Editing a minibinder against a VapC toxin

A tryptophan on one of the target's helices offers a binder a broad aromatic surface, with proline and alanine nearby and charged side chains farther along the chain. The target is a VapC family toxin from a type II toxin-antitoxin system of an unclassified Brachybacterium, and the sequence used may be just one domain of it. Nothing was measured in the laboratory: all structures and effects on binding are model predictions.

Target sequence: MMDLLLDTHVIFWMMASPDELSPSTRSVLEDPSSSLWASSASAFEVSQKVRLGKWPQAAPLAWAWTERLHDYGIEDVPLTAQDMAAAGSMNWHHRDPFDRMLCAQAARRGLTLVSADEVFQEVPGLRCMTP

Starting binder sequence: MKLTLEEVKEKMAKLYRKYIGSDPEAGDLFVNIIENVARVKGITFKEFALEFIVEHKKYGEENNPDLVKLLKDIADLLDELDEEDDRRYARRRR

A model of the two together, with the target as the first chain:
């Protein structure tokens, strides 16, 4: 049983391009005993990038974020003030606010972060899984 | 004469590019999302595409007229789909 926090691109790949995920990652994500989570920060990231024209392929996901999560059995993790404070204050030089929010949420809840971005490996004690 | 699922998917990708985004990939990825959600939910392509239309009709009417045009043309296209072809495809994907 794994409790997985999925970064925004992993969620997109699951729905639009599952072949981008490794076979082992697909197996874990499809395992009924896995608990799948998405950050509320990802809802903002996808919606903002679609609005700015930076990620037009994700528009269908942005339009119906909660419905698509529900269809895939992915639970939303709301951002609390404690999450935001931890993200803003963590001793990490990486500046991307979405990455800092994901890291804070995963660490504070004992979730394993699923992300292709190697930068998360810099964070001591954070459990990571490559997609 | 009814269209095969593959023909409907091709036409749907073109409709997406016409109204939402001309990026070559975007239409194909849209169709992939419809297909993959249908698979995960255990329903046919047409069944989920109709759910998608219902889900987005109000939002489109209030906020995105191009989405409304897309949804209307998708509905017309789905009426032309050979439903037996769609059911055969759904069974293969299980």

The helical, 94-residue binder met the target's tryptophan, W63, with side chains from helices 1, 3 and 4, while helix 2 lay across the target's M15, A16, P60, D71 and Y72. Each trial made one edit to the incumbent, the best design up to that point, and was judged against it.

Trial 1. E55->Y replaced a helix 3 glutamate that lay against the target's E67 and formed a salt bridge with its R68, close to the like charge of its D71. With this edit, predicted affinity for the target decreased. The tyrosine touched the target's A64 and hydrogen-bonded to E67, but the salt bridge was gone, as were a few contacts elsewhere. Pairing with the arginine was probably worth more than the new contacts and the relief of repulsion together.

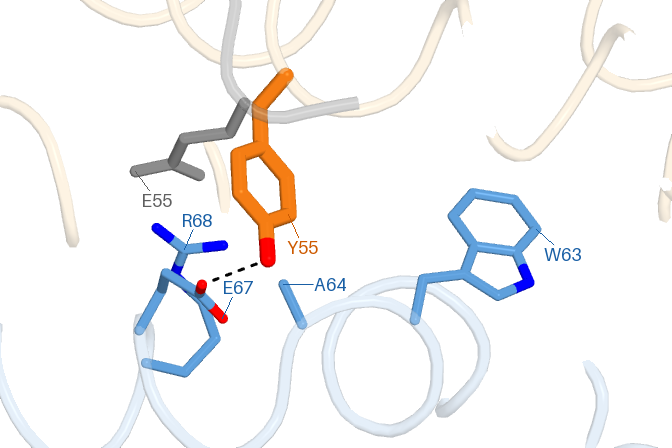
E55->Y near the target's W63, A64, E67 and R68, with the old side chain in gray, the new one in orange and target residues in blue. The close-ups each come from a single predicted structure, whose polar contacts are dashed; some don't hold up in repeat predictions, and the text doesn't count them.

Trial 2. R91->E reversed a charge in helix 5, where the arginine had no lasting contact with the target. Under this edit, modelled binding was essentially unaffected. The glutamate found no partner either, and the position was probably too remote for its charge to matter.

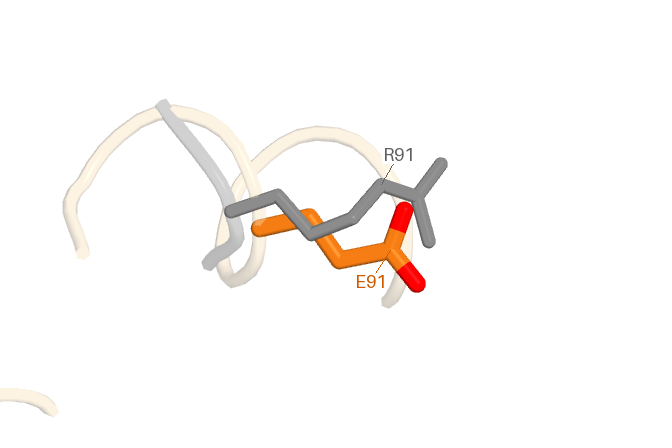
R91->E, with no target residue near enough to be drawn.

Trial 3. E25->N removed a charge from helix 2, where the glutamate grazed the target's Q57. For this variant, the interface was predicted to bind much as before. The shorter asparagine fell out of contact, and the binder's N36 let go of the target's P18. Neither touch seemed to contribute much.

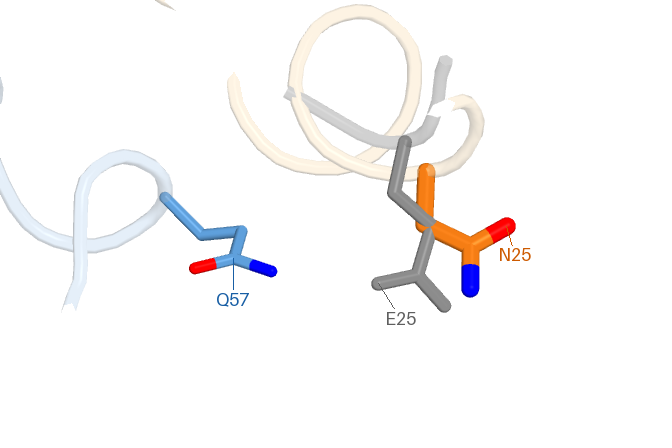
E25->N beside the target's Q57.

Trial 4. V40->G deleted a helix 2 side chain that rested on the target's Y72. The computed effect on binding was unfavorable. Glycine made no lasting contact, and the binder's N36, K41 and F48 lost their packing against the target's P18, D71 and R68, respectively. The edit uncovered the tyrosine ring and, since glycine favors helices poorly, may also have loosened this end of helix 2.

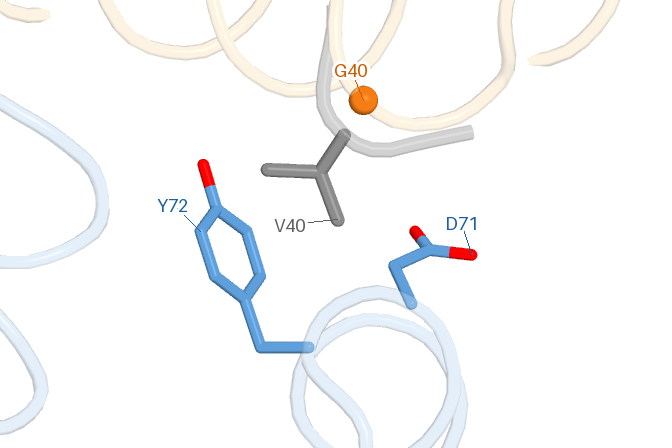
V40->G near the target's D71 and Y72.

Trial 5. K41->R exchanged one basic residue for another in helix 2, where the lysine lay against the target's D71 and formed a salt bridge with it. Predicted affinity stayed about where it was. Arginine kept both interactions, though the binder's N36 again lost touch with the target's P18. Either positive group apparently suited the aspartate.

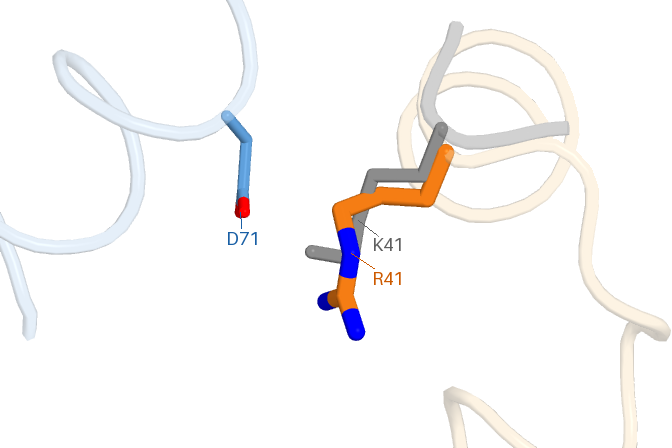
K41->R beside the target's D71.

Trial 6. N32->Y put an aromatic ring in place of a helix 2 asparagine that touched the target's A16 and hydrogen-bonded to its backbone. Under this edit, predicted binding was far worse. The complex could no longer be modelled with confidence, so no new contacts could be read from it. A small amide can approach an exposed backbone closely, whereas tyrosine probably lost that bond and was too bulky for the space.

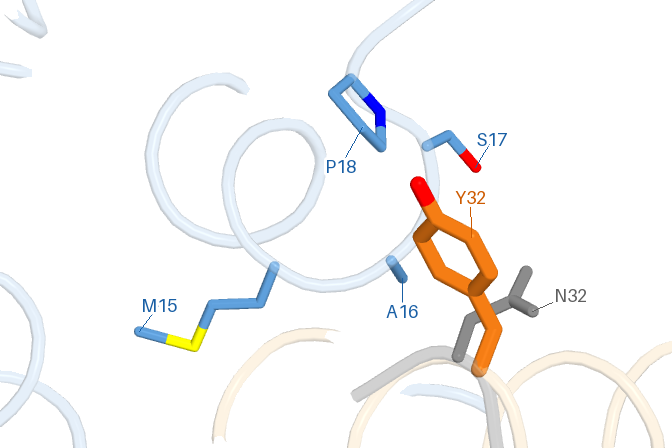
N32->Y near the target's M15, A16, S17 and P18.

Trial 7. N64->I made a loop position hydrophobic, replacing an asparagine that just brushed the target's W63. The variant was expected to bind no differently. Isoleucine did settle against the tryptophan, but with several binder side chains already around that ring, another may have had little to add.

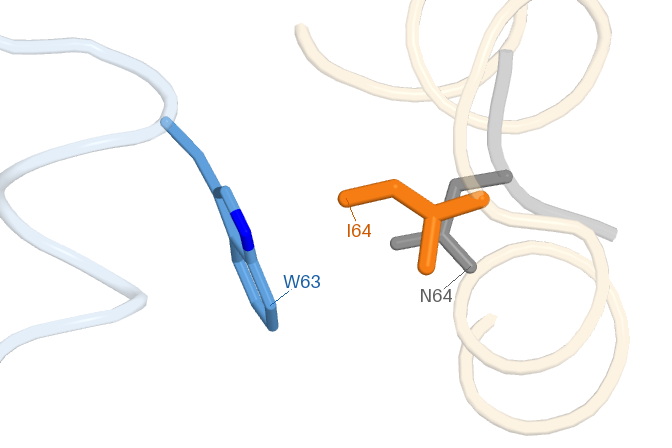
N64->I beside the target's W63.

Trial 8. V37->T swapped a methyl for a hydroxyl in helix 2, where the valine lay against the target's D71. The predicted effect on binding was favorable, and this design became the incumbent. Threonine kept the D71 contact and added the target's Y72, packing against it and forming hydrogen bonds, one involving backbone. Being nearly the same shape as valine, it probably supplied a polar partner without disturbing the fit.

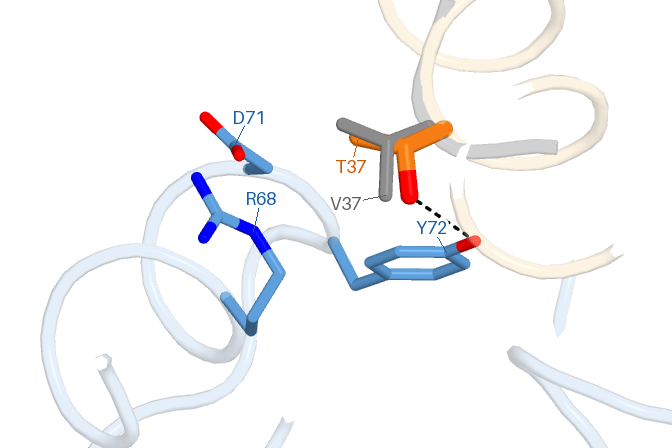
V37->T near the target's R68, D71 and Y72.

Trial 9. I33->F enlarged a helix 2 side chain that sat against the target's M15, A16 and P60. Modelled affinity changed little. The ring kept P60 and reached the target's R68 but gave up M15 and A16, while the binder's Y16 lost contact with the target's W63. The gains and losses may have roughly cancelled.

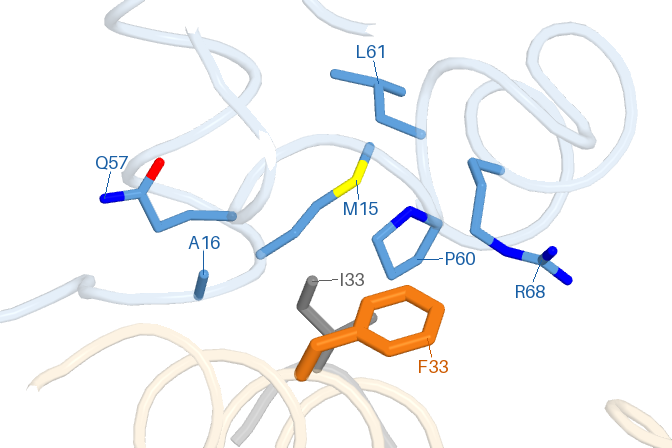
I33->F among the target's M15, A16, Q57, P60, L61 and R68.

Trial 10. K14->E reversed a charge in helix 1, at a lysine that did not engage the target. Under this edit, predicted binding was about the same. The glutamate also stayed clear of the interface, which probably explains the indifference.

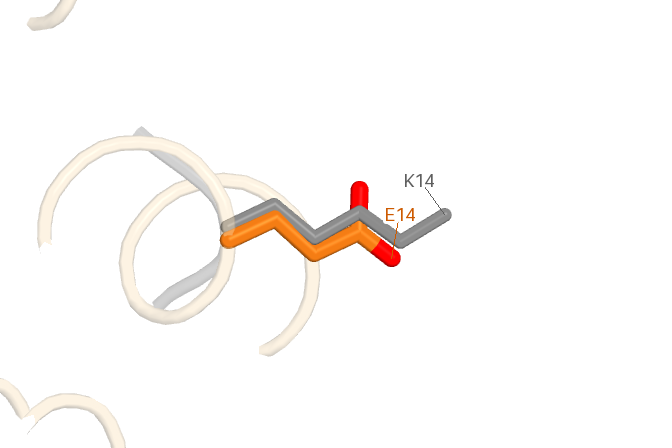
K14->E, with no target residue within drawing range.

Trial 11. H56->S shortened a helix 3 side chain that pressed against the target's W63 and A64. For this variant, the interface was predicted to bind far better, and it became the incumbent, carrying T37 with it. Serine only skimmed those two residues, while the binder's F52 gained a contact with the target's P60. That contact had also appeared with E55->Y, so it was unlikely to be the whole explanation. The histidine may have crowded the interface, and removing its ring may have let helix 3 sit more comfortably.

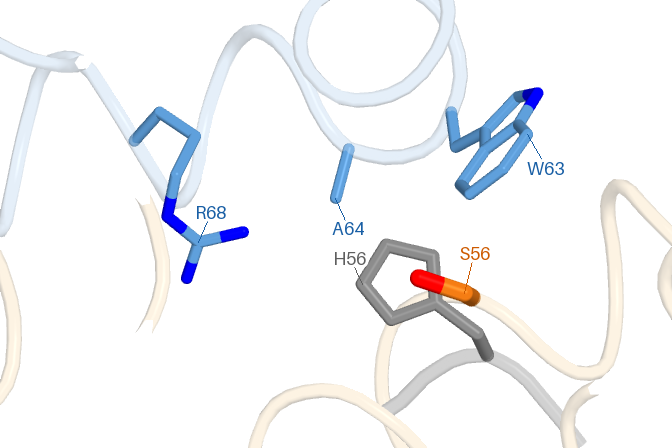
H56->S near the target's W63, A64 and R68.

Trial 12. E51->D shortened an acidic side chain in helix 3 that had no regular partner on the target. The computed effect on binding was neutral. Aspartate kept the charge and likewise made no contact, leaving the target little difference to sense.

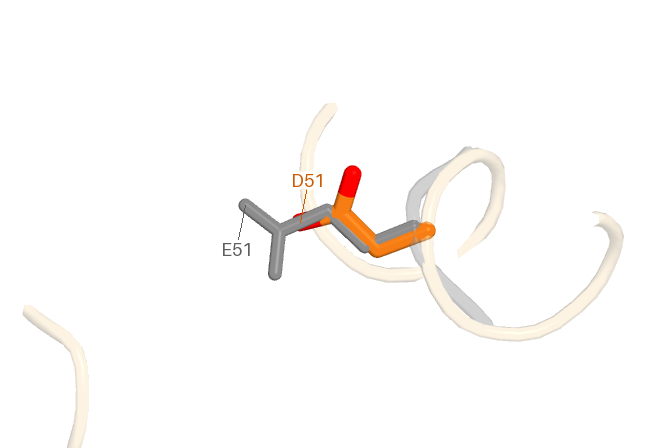
E51->D, with no target residue close enough to appear.

Trial 13. L67->A trimmed a helix 4 leucine that leaned on the target's W63. Predicted affinity held roughly steady. Alanine still reached the tryptophan, which lost the binder's Y16 but drew closer to its S56. The binder's A26 and L29 also picked up the target's Q57 and F12, respectively. Small adjustments of this kind may have made up for the missing bulk.

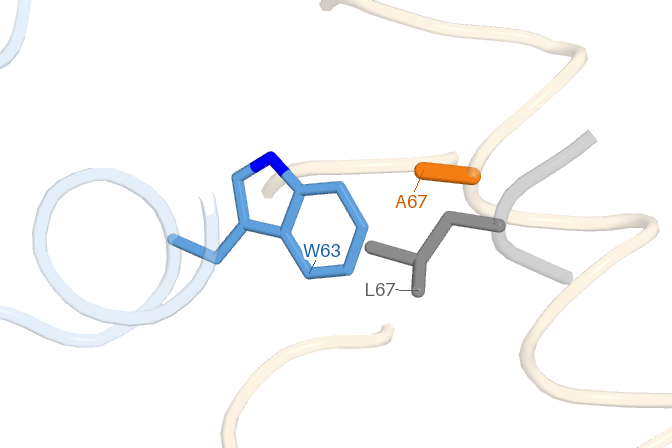
L67->A beside the target's W63.

Trial 14. F30->K introduced a charge into helix 2, where the phenylalanine lay against the target's P60. Under this edit, modelled binding was far worse. No reliable arrangement of the complex emerged. Aromatic rings pair well with the nonpolar ring of proline, and lysine probably both removed that pairing and put a charge in hydrophobic surroundings. It may also have unsettled the binder's own core.

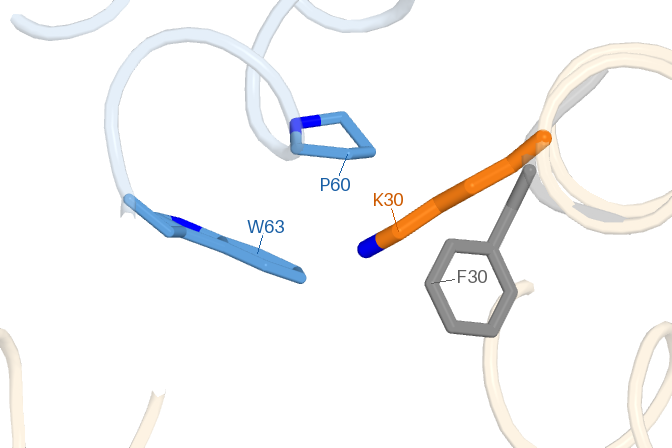
F30->K near the target's P60 and W63, with the variant laid onto the earlier design's pose.

Trial 15. I74->L exchanged isomers at a helix 4 position that lay off the interface. The variant was predicted to bind much like the incumbent. Leucine did not reach the target either, although the binder's A26 gained a contact with the target's Q57. The binder seemed to accommodate either hydrophobic shape.

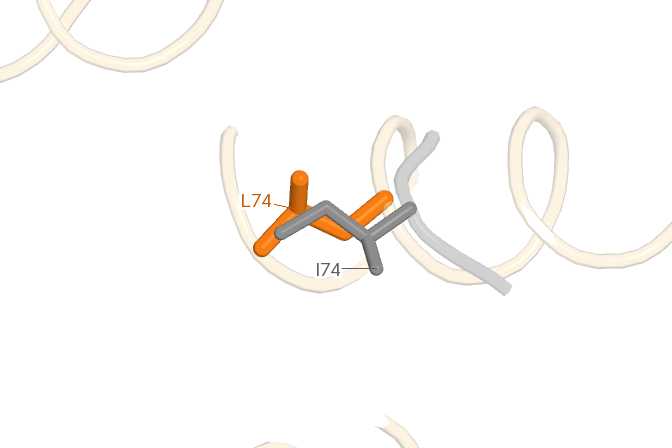
I74->L, with no target residue near enough to be shown.

Trial 16. R94->Q neutralized the binder's C-terminal side chain, which had no sustained contact with the target. The predicted effect on binding was neutral. Glutamine was equally unengaged, suggesting that the tail played little part in recognition.

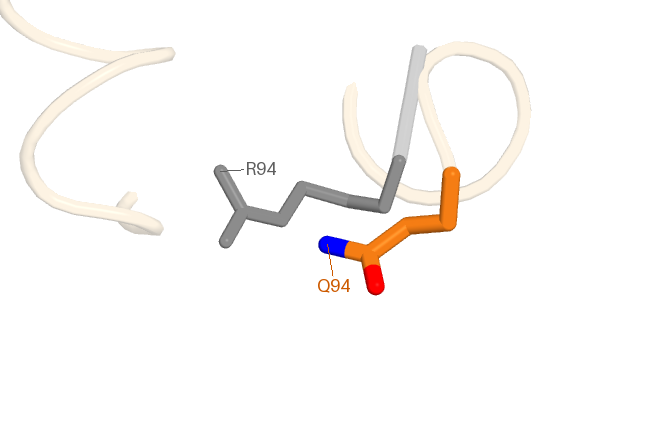
R94->Q, with no target residue close enough to be drawn.

Trial 17. Y59->V removed a helix 3 aromatic ring that, in the incumbent, touched the target's A62 and W63. Computed affinity remained about level. Valine lost A62 but kept W63, and the binder's L29 gained the target's F12. A smaller hydrophobic contact with the tryptophan appeared to suffice here.

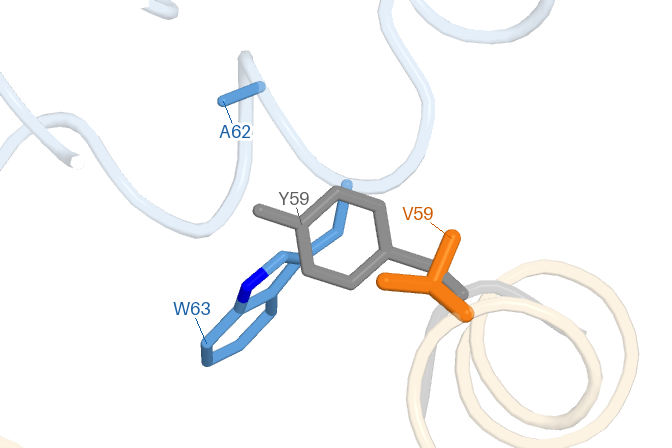
Y59->V near the target's A62 and W63.

Trial 18. F48->Y added a hydroxyl to a helix 3 ring that rested on the target's R68. Under this edit, predicted binding was essentially unchanged. Tyrosine hydrogen-bonded to the target's R68 and D71 and lay against D71, while the binder's F52 took up packing against R68. However, the binder's E51 came near the like charge of D71. That repulsion, or the cost of displacing water from charged groups, may have offset the new bonds.

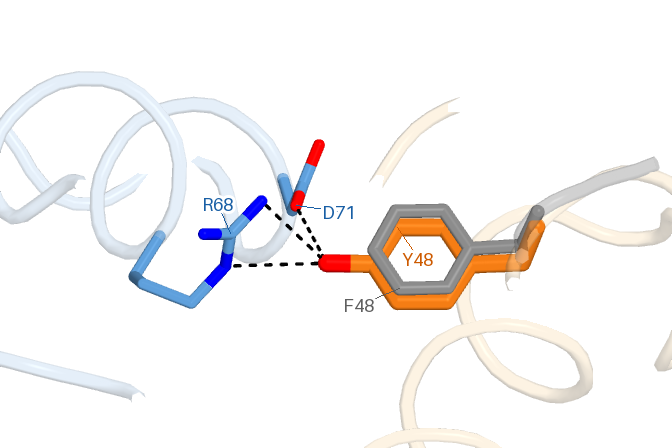
F48->Y near the target's R68 and D71.

The best design overall was that of trial 11, which differed from the start by V37->T and H56->S alone. It was predicted to bind far better than the starting design, with a confidently modelled interface.

Final binder sequence: MKLTLEEVKEKMAKLYRKYIGSDPEAGDLFVNIIENTARVKGITFKEFALEFIVESKKYGEENNPDLVKLLKDIADLLDELDEEDDRRYARRRR

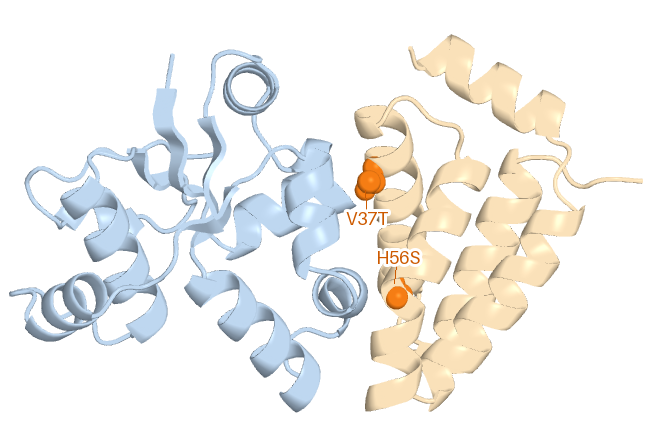
The whole final complex, with the target in pale blue, the binder in pale orange and the side chains that differ from the start as orange spheres.

Against this target, the predictions favored nonpolar cover for P60 and W63, supplied by the binder's Y16, I20, F30, I33, F52, Y59 and L67. Within that patch they favored keeping phenylalanine at binder position 30 and using a small residue such as serine at 56. Position 33 tolerated a larger hydrophobic side chain, and 59 and 67 each tolerated a smaller one.

Around the patch, the modelled interface relied on well-fitted polar groups. The binder's N32 and N36 bonded to the backbone of the target's A16 and M15, and its D23 to the target's Q57, though of these three only N32 was tested. At the target's Y72, the predictions favored threonine at binder position 37 and valine at 40. They also favored keeping glutamate at 55 opposite the target's R68, and accepted lysine or arginine at 41 opposite its D71.

The changes to avoid, by these predictions, were a bulky ring at binder position 32, a buried charge such as lysine at 30, glycine at 40 and tyrosine at 55. Edits away from the interface made little predicted difference, and added contacts were no guarantee of a gain: the largest predicted improvement came from making a side chain smaller.